# Antibody Fv substitutions against a Paenibacillus post-transcriptional regulator

Target, a post-transcriptional regulator from Paenibacillus: MAFLPMYQRLAELWTVMQRRQLTDNEKTEMDQCLKLNAKLCWDMAYLENISLMASITADVEWQHEICQEIESLQLGQDKKPGR

Starting Fv, numbered sequentially along each chain: VH: EVQLVESGGGLVKPGGSLKLSCAASGFTFSNYYMSWVRQSPEKRLEWVAEVSQDGSDTYYPDTLTGRFTISRDNAKNTLYLEMTSLRSEDTAMYYCASSDYLREYWGQGTLVTVSA VL: DIVMTQSPSSLAVSVGEKVTMSCRSSQSIASRSGALNYLAWFQQKPGQSPKMLIYWADLLASGVPDRFTGSGSGTDFTLTISSVQAEDLAVYYCKQFYYLDTFGGGTKLEIK

Co-folded model of the target and the binder:
Amino acid sequence: MAFLPMYQRLAELWTVMQRRQLTDNEKTEMDQCLKLNAKLCWDMAYLENISLMASITADVEWQHEICQEIESLQLGQDKKPGR
Amino acid sequence: EVQLVESGGGLVKPGGSLKLSCAASGFTFSNYYMSWVRQSPEKRLEWVAEVSQDGSDTYYPDTLTGRFTISRDNAKNTLYLEMTSLRSEDTAMYYCASSDYLREYWGQGTLVTVSA
Amino acid sequence: DIVMTQSPSSLAVSVGEKVTMSCRSSQSIASRSGALNYLAWFQQKPGQSPKMLIYWADLLASGVPDRFTGSGSGTDFTLTISSVQAEDLAVYYCKQFYYLDTFGGGTKLEIK
């Protein structure tokens, strides 16, 4: 799962909220995690939209490139050389 | 409390080799990308190597490929950097860094001096 | 290589003044949609190791004062300190992590 530490931190903070108020630092952490998640969701939605456009073409290479980008984003592989 | 403690630095002659270690604690080591970053005497920062969470993928700048090898041992919570064919321009403070998507932790560094 | 260029190389200000510094990349370090910008800002105080201030161009790292703000996208990025404090004496570096991380040359901030 891509960005697993972000999701784990959100789960931890949500669990804390069930027992007490978050500190100011914890509120900031939750806000930053939600903002990062929003960025990821926006990127994924964009890729899914252009994947739909690619699926109605005969351009198999473009379809393959979009699939690779979606997989890379899901796995968190944004630094690999030659991939 | 997150801690990263580098060791293995020292004085070495040109052409020599060193192996640096970084002991990690206070976080789930296997969830984090690990990297080495060096800082020259002129205070320029240069990323040196990175290894994926499970150790299966490694990355290096083109100028250092073949001389430096990064590895990790997740059972020991330890990151390594093997440096070979050392040159005077490799003289630097070597930092271990641990990254998640919200923050990055750095050790205090270990000094490597390459001098005749 | 993605070259990161910081400006100015140094500046001196008084406590309470607003400071803005620039980081520019030689190519885009944004995701295809533009939502993810692969840039981080670091602070290095004298005698200390670097500390991350901003991640993903505009996300404040935990424990960092909110007087620090990151902004920008694509190739042009800005770090702003809204009201400089004496403890902000440091060198500030940007780093791209889009492809094979590279750092800028740094901006040295001095307090008058």

All structures and binding outcomes here are computed predictions, not experimental findings.

## Trial 1

The binder bearing VH Y59E and VH R103Y is predicted to stick to the target far worse than the incumbent, here the starting design. VH Y59 in CDR-H2 has no stable contact to lose, whereas VH R103 in CDR-H3 forms a salt bridge with target E29, close to the like-charged target R9. Tyrosine cannot keep that bridge, which may contribute, but the variant cannot be placed reliably.

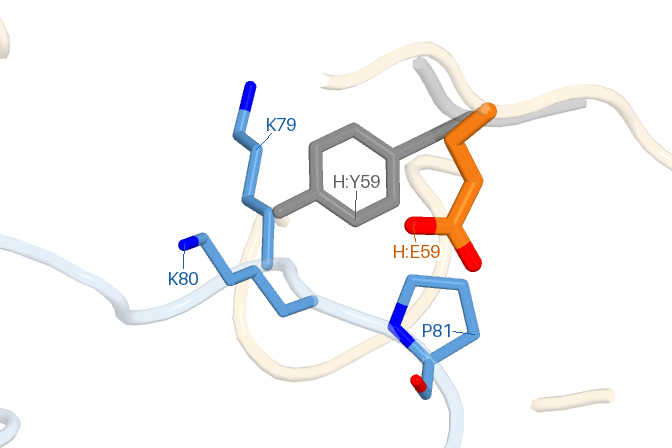
VH Y59E is overlaid on the earlier pose near target K79, K80 and P81, with the old side chain gray, the new one orange and target residues blue, as in all close-ups. Only one of the repeated predictions is pictured each time, with dashes for its possible hydrogen bonds; the discussion ignores those that don't recur across predictions.

## Trial 2

VL A35G with VL L60R yields a binder expected to grip the target less firmly than the incumbent. VL A35 in CDR-L1 rests against target K39, while glycine only grazes K39 and D43, and nearby VL S33 loses its packing against target D43. VL 60 in CDR-L2 merely brushes target Q32 as either residue. Looser CDR-L1 packing plausibly outweighs new contacts from VH Y32 to target P5 and VH Y33 to target Q77.

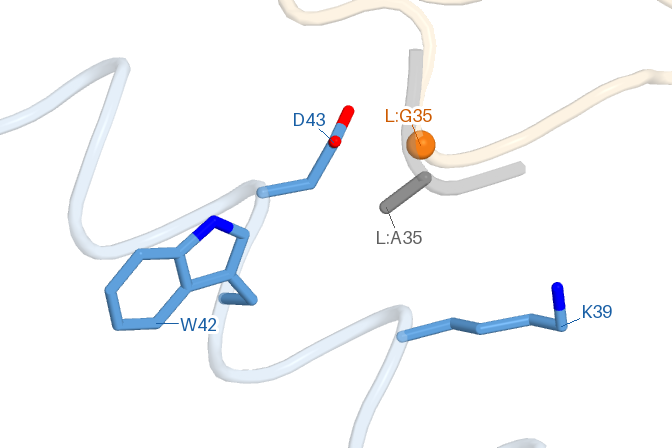
VL A35G is shown with target K39, W42 and D43.

## Trial 3

For predicted binding, VH Y33G with VL D101Y is very harmful. Neither VH Y33 in CDR-H1 nor VL D101 in CDR-L3 touches the target steadily in the incumbent, and the variant has no dependable pose. The contacts therefore do not explain the loss.

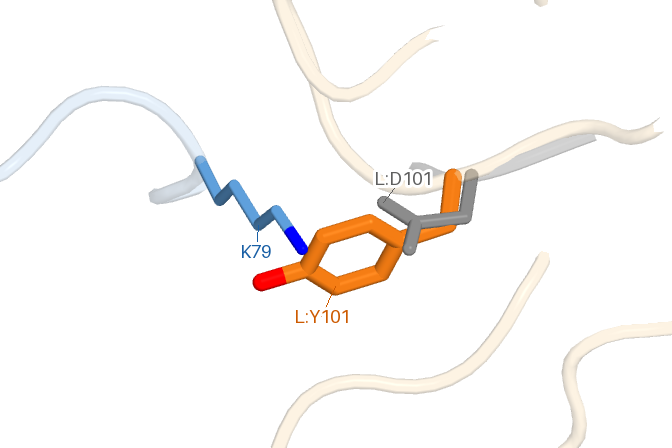
VL D101Y is overlaid on the earlier pose near target K79.

## Trial 4

With VH Y59I and VL L59W, the binder is expected to bind less strongly. VH Y59 has no stable contact, but VL L59 in CDR-L2 lies against target Q32, K35, L36 and K39 along a helix. Tryptophan may be too bulky for this site, although the variant's placement is too uncertain to confirm it.

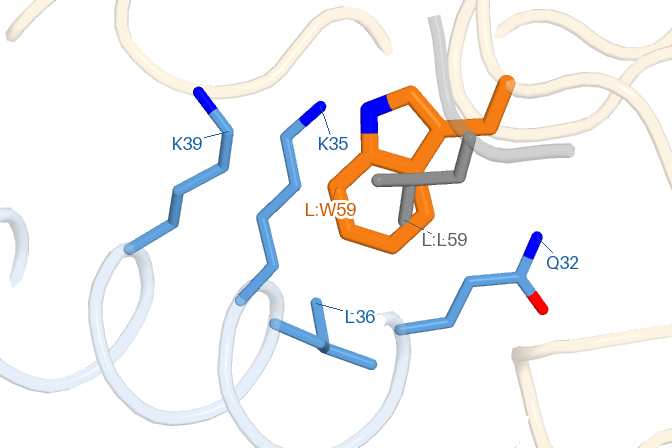
VL L59W is shown with target Q32, K35, L36 and K39.

## Trial 5

The binder bearing VH Y101I and VL L59K is predicted to adhere far worse than the incumbent. VH Y101 in CDR-H3 lies against target F3 and P5, and isoleucine removes its ring. Lysine at VL 59 brings positive charge to a site flanked by target K35 and K39. Either could be costly, but no reliable pose emerges to tell them apart.

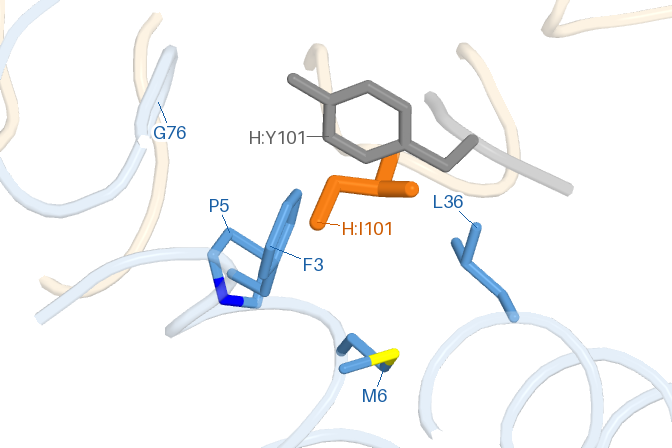
VH Y101I is shown with target F3, P5, M6, L36 and G76.

## Trial 6

VL S33G with VL A35R yields a binder predicted to grip more firmly, and it becomes the incumbent. VL S33 hydrogen-bonds to target D43 and contacts D43 and Y46, both of which glycine only skims. VL A35 reaches just target K39, whereas arginine lies against K39 and W42 and makes hydrogen bonds involving backbone atoms with K39 and D43.

Elsewhere, VL R32 gains target L47 and VH Y33 gains target Q77 and D78, while VH L102 leaves target Q32. The longer arginine probably covers more of the helix, and glycine may let the loop adjust, but neither is tested alone.

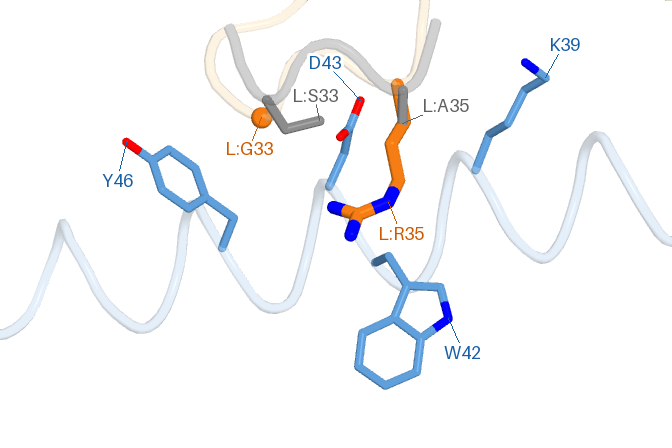
VL A35R and VL S33G are shown with target K39, W42, D43 and Y46.

## Trial 7

For modelled binding, VL Y99N with VL D101W is harmful. In the new incumbent, CDR-L3 meets the target's C-terminal tail, with VL Y99 against G82 and VL D101 in a salt bridge with R83. Asparagine only grazes target P81 and G82, tryptophan holds no stable contact, and VL L36 loses target L73. The basic tail appears to favor an acidic partner and a broad ring to rest on.

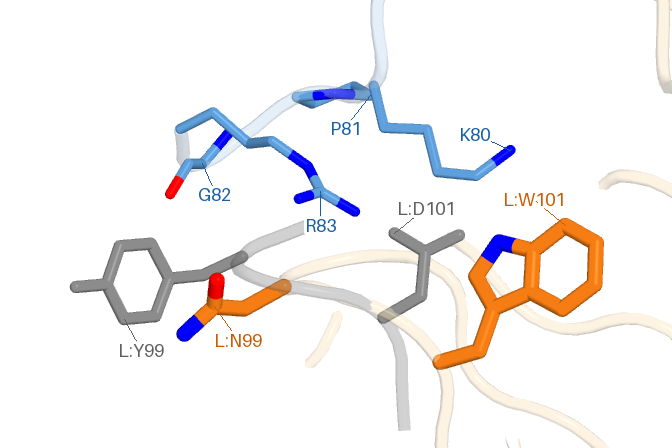
VL Y99N and VL D101W are shown with target K80, P81, G82 and R83.

## Trial 8

If the incumbent receives VH E50Y and VL Y38M, it is expected to bind much less strongly. VH E50 in CDR-H2 forms salt bridges with target K80 and R83, whereas tyrosine only brushes target D78. Methionine gives up the contact of VL Y38 with target P81. VH Y59 gains target K80, but VL R35 loses its hydrogen bond to target K39. Removing both charge pairing and ring-on-proline packing probably loosens the tail.

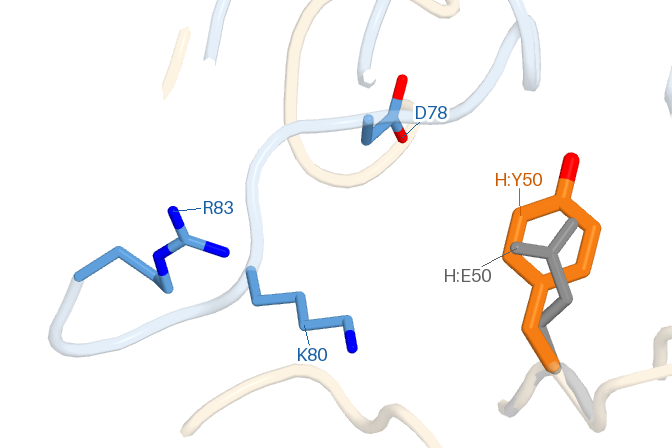
VH E50Y is shown with target D78, K80 and R83.

## Trial 9

The binder bearing VH Y59G and VL G33V is predicted to stick far worse than the incumbent. VH Y59 now rests against target R83, a contact that glycine forfeits. Valine at VL 33 touches more than glycine does, pressing against target D43, Y46 and L47. However, VL R32 loses target L47, and VH Y33 loses target Q77 and D78. The branched side chain may displace its neighbors, so added contact at one position need not help overall.

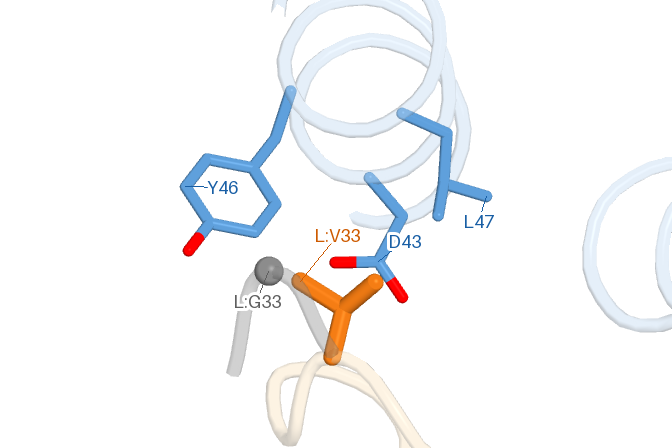
VL G33V is shown with target D43, Y46 and L47.

## Trial 10

Combining VH Y101Q, VL S31N and VL L59Q yields a binder expected to grip much less firmly. In the incumbent, VH Y101 contacts target A2 and K80, VL S31 hydrogen-bonds to target D43, and VL L59 covers target Q32, K35, L36 and K39. Polar amides may be poor replacements for the ring and the leucine, but the variant's position is unresolved and the cause remains open.

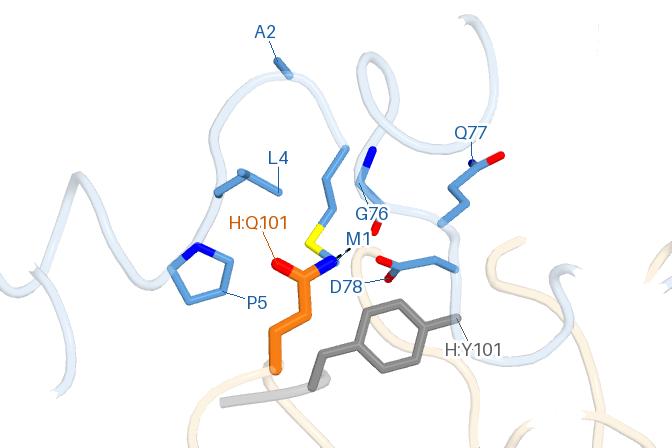
VH Y101Q is shown with target A2, P5, G76, Q77 and D78.

## Trial 11

For predicted binding, the combination of VH Q53T, VL W56I and VL L100D is roughly neutral, and it is not carried forward. VH 53 has no stable contact as either residue. VL W56 in CDR-L2 lies against target F3 and L36, while isoleucine contacts K39 instead. Aspartate at VL 100 turns a glancing contact with target R83 into a salt bridge.

VL Y98 also gains packing and a backbone hydrogen bond with target G82, while VH Y33 loses target Q77 and VL L36 loses target L73. Gains at the tail may offset the lost hydrophobic contacts.

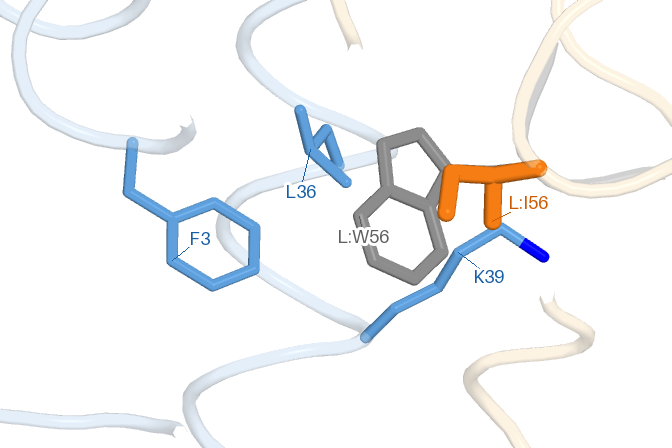
VL W56I is shown with target F3, L36 and K39.

## Trial 12

With VL R32E, VL S62N and VL L100T, the binder is expected to bind less strongly. VL R32 forms salt bridges with target E65 and E69. Glutamate keeps the packing against target Y46, L47 and E69 and the backbone hydrogen bond to E69, but loses the bridges. Asparagine at VL 62 still touches target E29 but lacks serine's hydrogen bond. VL 100 stays peripheral, grazing target K79 instead of R83. Charge reversal beside the acidic patch is the likeliest cost.

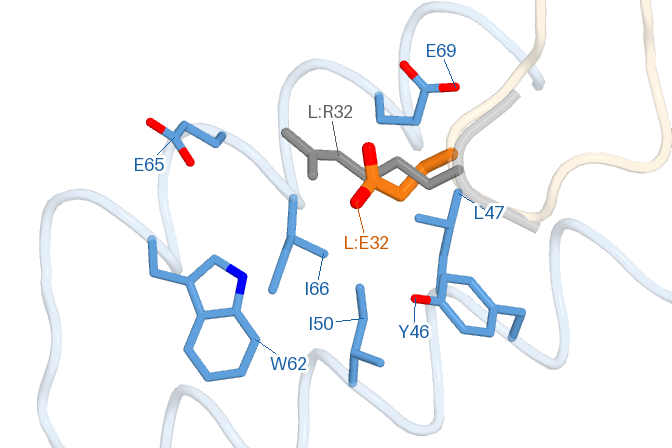
VL R32E is shown with target Y46, L47, E65 and E69.

## Trial 13

The binder bearing VH Y101I, VL S31N and VL L100S is predicted to adhere worse than the incumbent. Isoleucine at VH 101 contacts target F3 and L36 in place of A2 and K80. Asparagine at VL 31 touches target D43 without serine's hydrogen bond, and VL 100 still only skims the tail.

VH R103 gains a salt bridge to target E29 and VL R32 reaches target I66. These apparently fail to offset the losses, which include the backbone hydrogen bond between VL R32 and target E69 and the contacts of VH Y33 with target Q77 and D78.

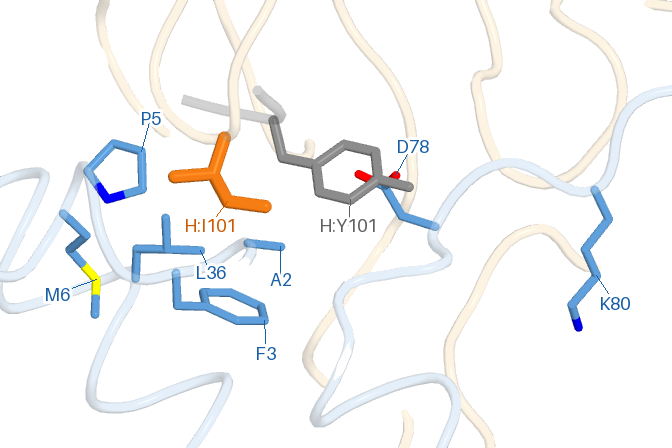
VH Y101I is shown with target A2, F3, L36 and K80.

## Trial 14

VH S52N, VH Y59E and VL S31T together yield a binder predicted to grip more firmly, and it becomes the incumbent. VH S52 has no stable contact, whereas asparagine hydrogen-bonds to target D78. Glutamate at VH 59 keeps tyrosine's packing against target R83 and adds a salt bridge. Threonine at VL 31 preserves the hydrogen bond to target D43 and also reaches L73, plausibly through its extra methyl group.

VL R35 gains a salt bridge to target D43, while VL L36 loses packing against target D43 and L73, and VH Y33 against target D78. All three substitutions add contacts, so the credit cannot be divided. VH Y59E also appears in trial 1, suggesting that the loss there arises from VH R103Y or the different background.

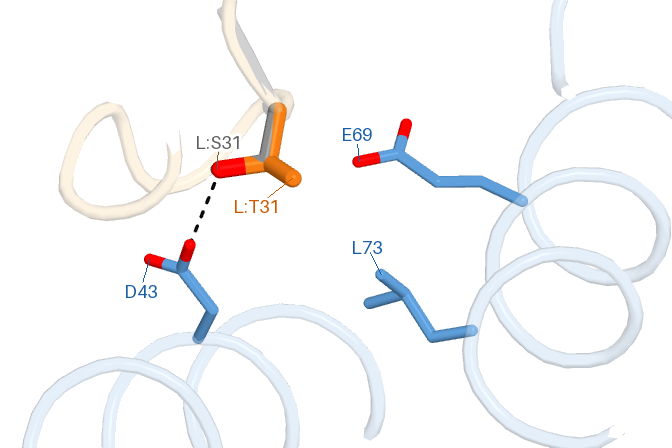
VL S31T is shown with target D43, E69 and L73.

## Trial 15

For modelled binding, VL L36I with VL F97G is very harmful. VL L36 in CDR-L1 sits against target K39 and L40 and has a backbone hydrogen bond with D43, while VL F97 in CDR-L3 only brushes target K80. Branching nearer the backbone could disturb CDR-L1, and glycine could leave CDR-L3 unsupported. Without a trustworthy pose, both remain conjectures.

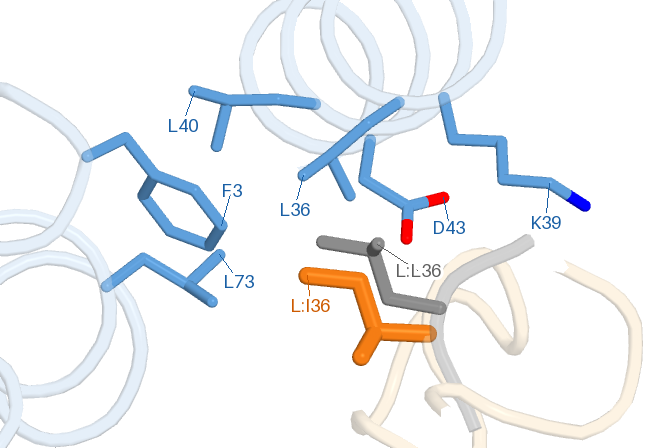
VL L36I is overlaid on the earlier pose near target K39, L40 and D43.

## Trial 16

If the incumbent receives VH Y101F and VL D58E, it is expected to bind less strongly. VH Y101 now lies against target A2, F3 and G76, but phenylalanine only grazes G76 and Q77, and VH L102 loses target P5. Glutamate at VL 58 keeps the salt bridge to target K39 and adds packing there, while VL R35 loses its hydrogen bond to K39 and VL L59 its contact with it. The missing hydroxyl may unseat CDR-H3, or the longer acid may crowd its neighbors.

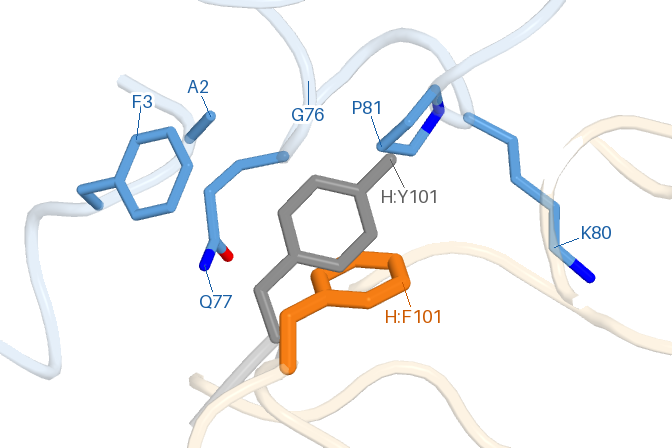
VH Y101F is shown with target A2, F3, G76 and Q77.

## Final design and target preferences

The best design comes from trial 14 and carries VH S52N, VH Y59E, VL S31T, VL S33G and VL A35R. It is predicted to bind far better than the start, with a confidently modelled interface.

Final sequence: VH: EVQLVESGGGLVKPGGSLKLSCAASGFTFSNYYMSWVRQSPEKRLEWVAEVNQDGSDTEYPDTLTGRFTISRDNAKNTLYLEMTSLRSEDTAMYYCASSDYLREYWGQGTLVTVSA VL: DIVMTQSPSSLAVSVGEKVTMSCRSSQSIATRGGRLNYLAWFQQKPGQSPKMLIYWADLLASGVPDRFTGSGSGTDFTLTISSVQAEDLAVYYCKQFYYLDTFGGGTKLEIK

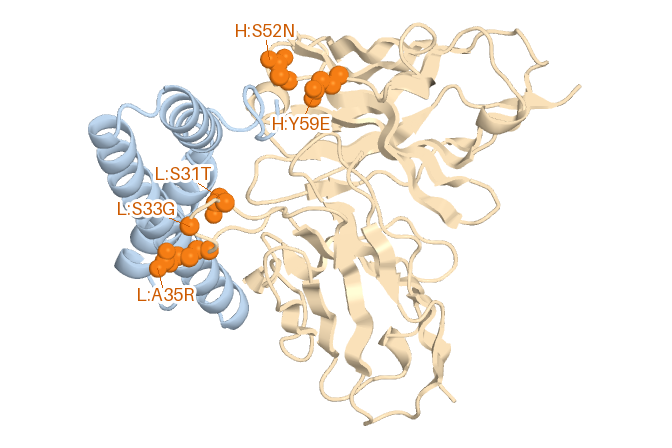
The final complex is shown with the target pale blue, the binder pale orange and side chains that differ from the start as orange spheres.

Because every trial combines substitutions, preferences at single positions are inferences. Along the target's helices, the predictions favor a small hydroxyl residue at VL 31 for D43, arginine at VL 32 for E65 and E69, glycine at VL 33, and arginine at VL 35 across K39, W42 and D43. They also favor leucines at VL 36 and VL 59 and aspartate at VL 58 around target K39, and serine at VL 62 for target E29.

At the target's tail, the predictions favor acids at VH 50, VH 59 and VL 101 for K80 and R83, asparagine at VH 52 for D78, and tyrosines at VL 38 and VL 99 against P81 to R83. Tyrosine at VH 101 suits the target's N-terminus.

The predictions disfavor reversing the charge at VL 32, replacing the tail-facing acids with aromatics, valine at VL 33, and bulky or polar residues at VL 59. Even conservative exchanges at VH 101, VL 36 and VL 58 appear only in designs with weaker predicted binding.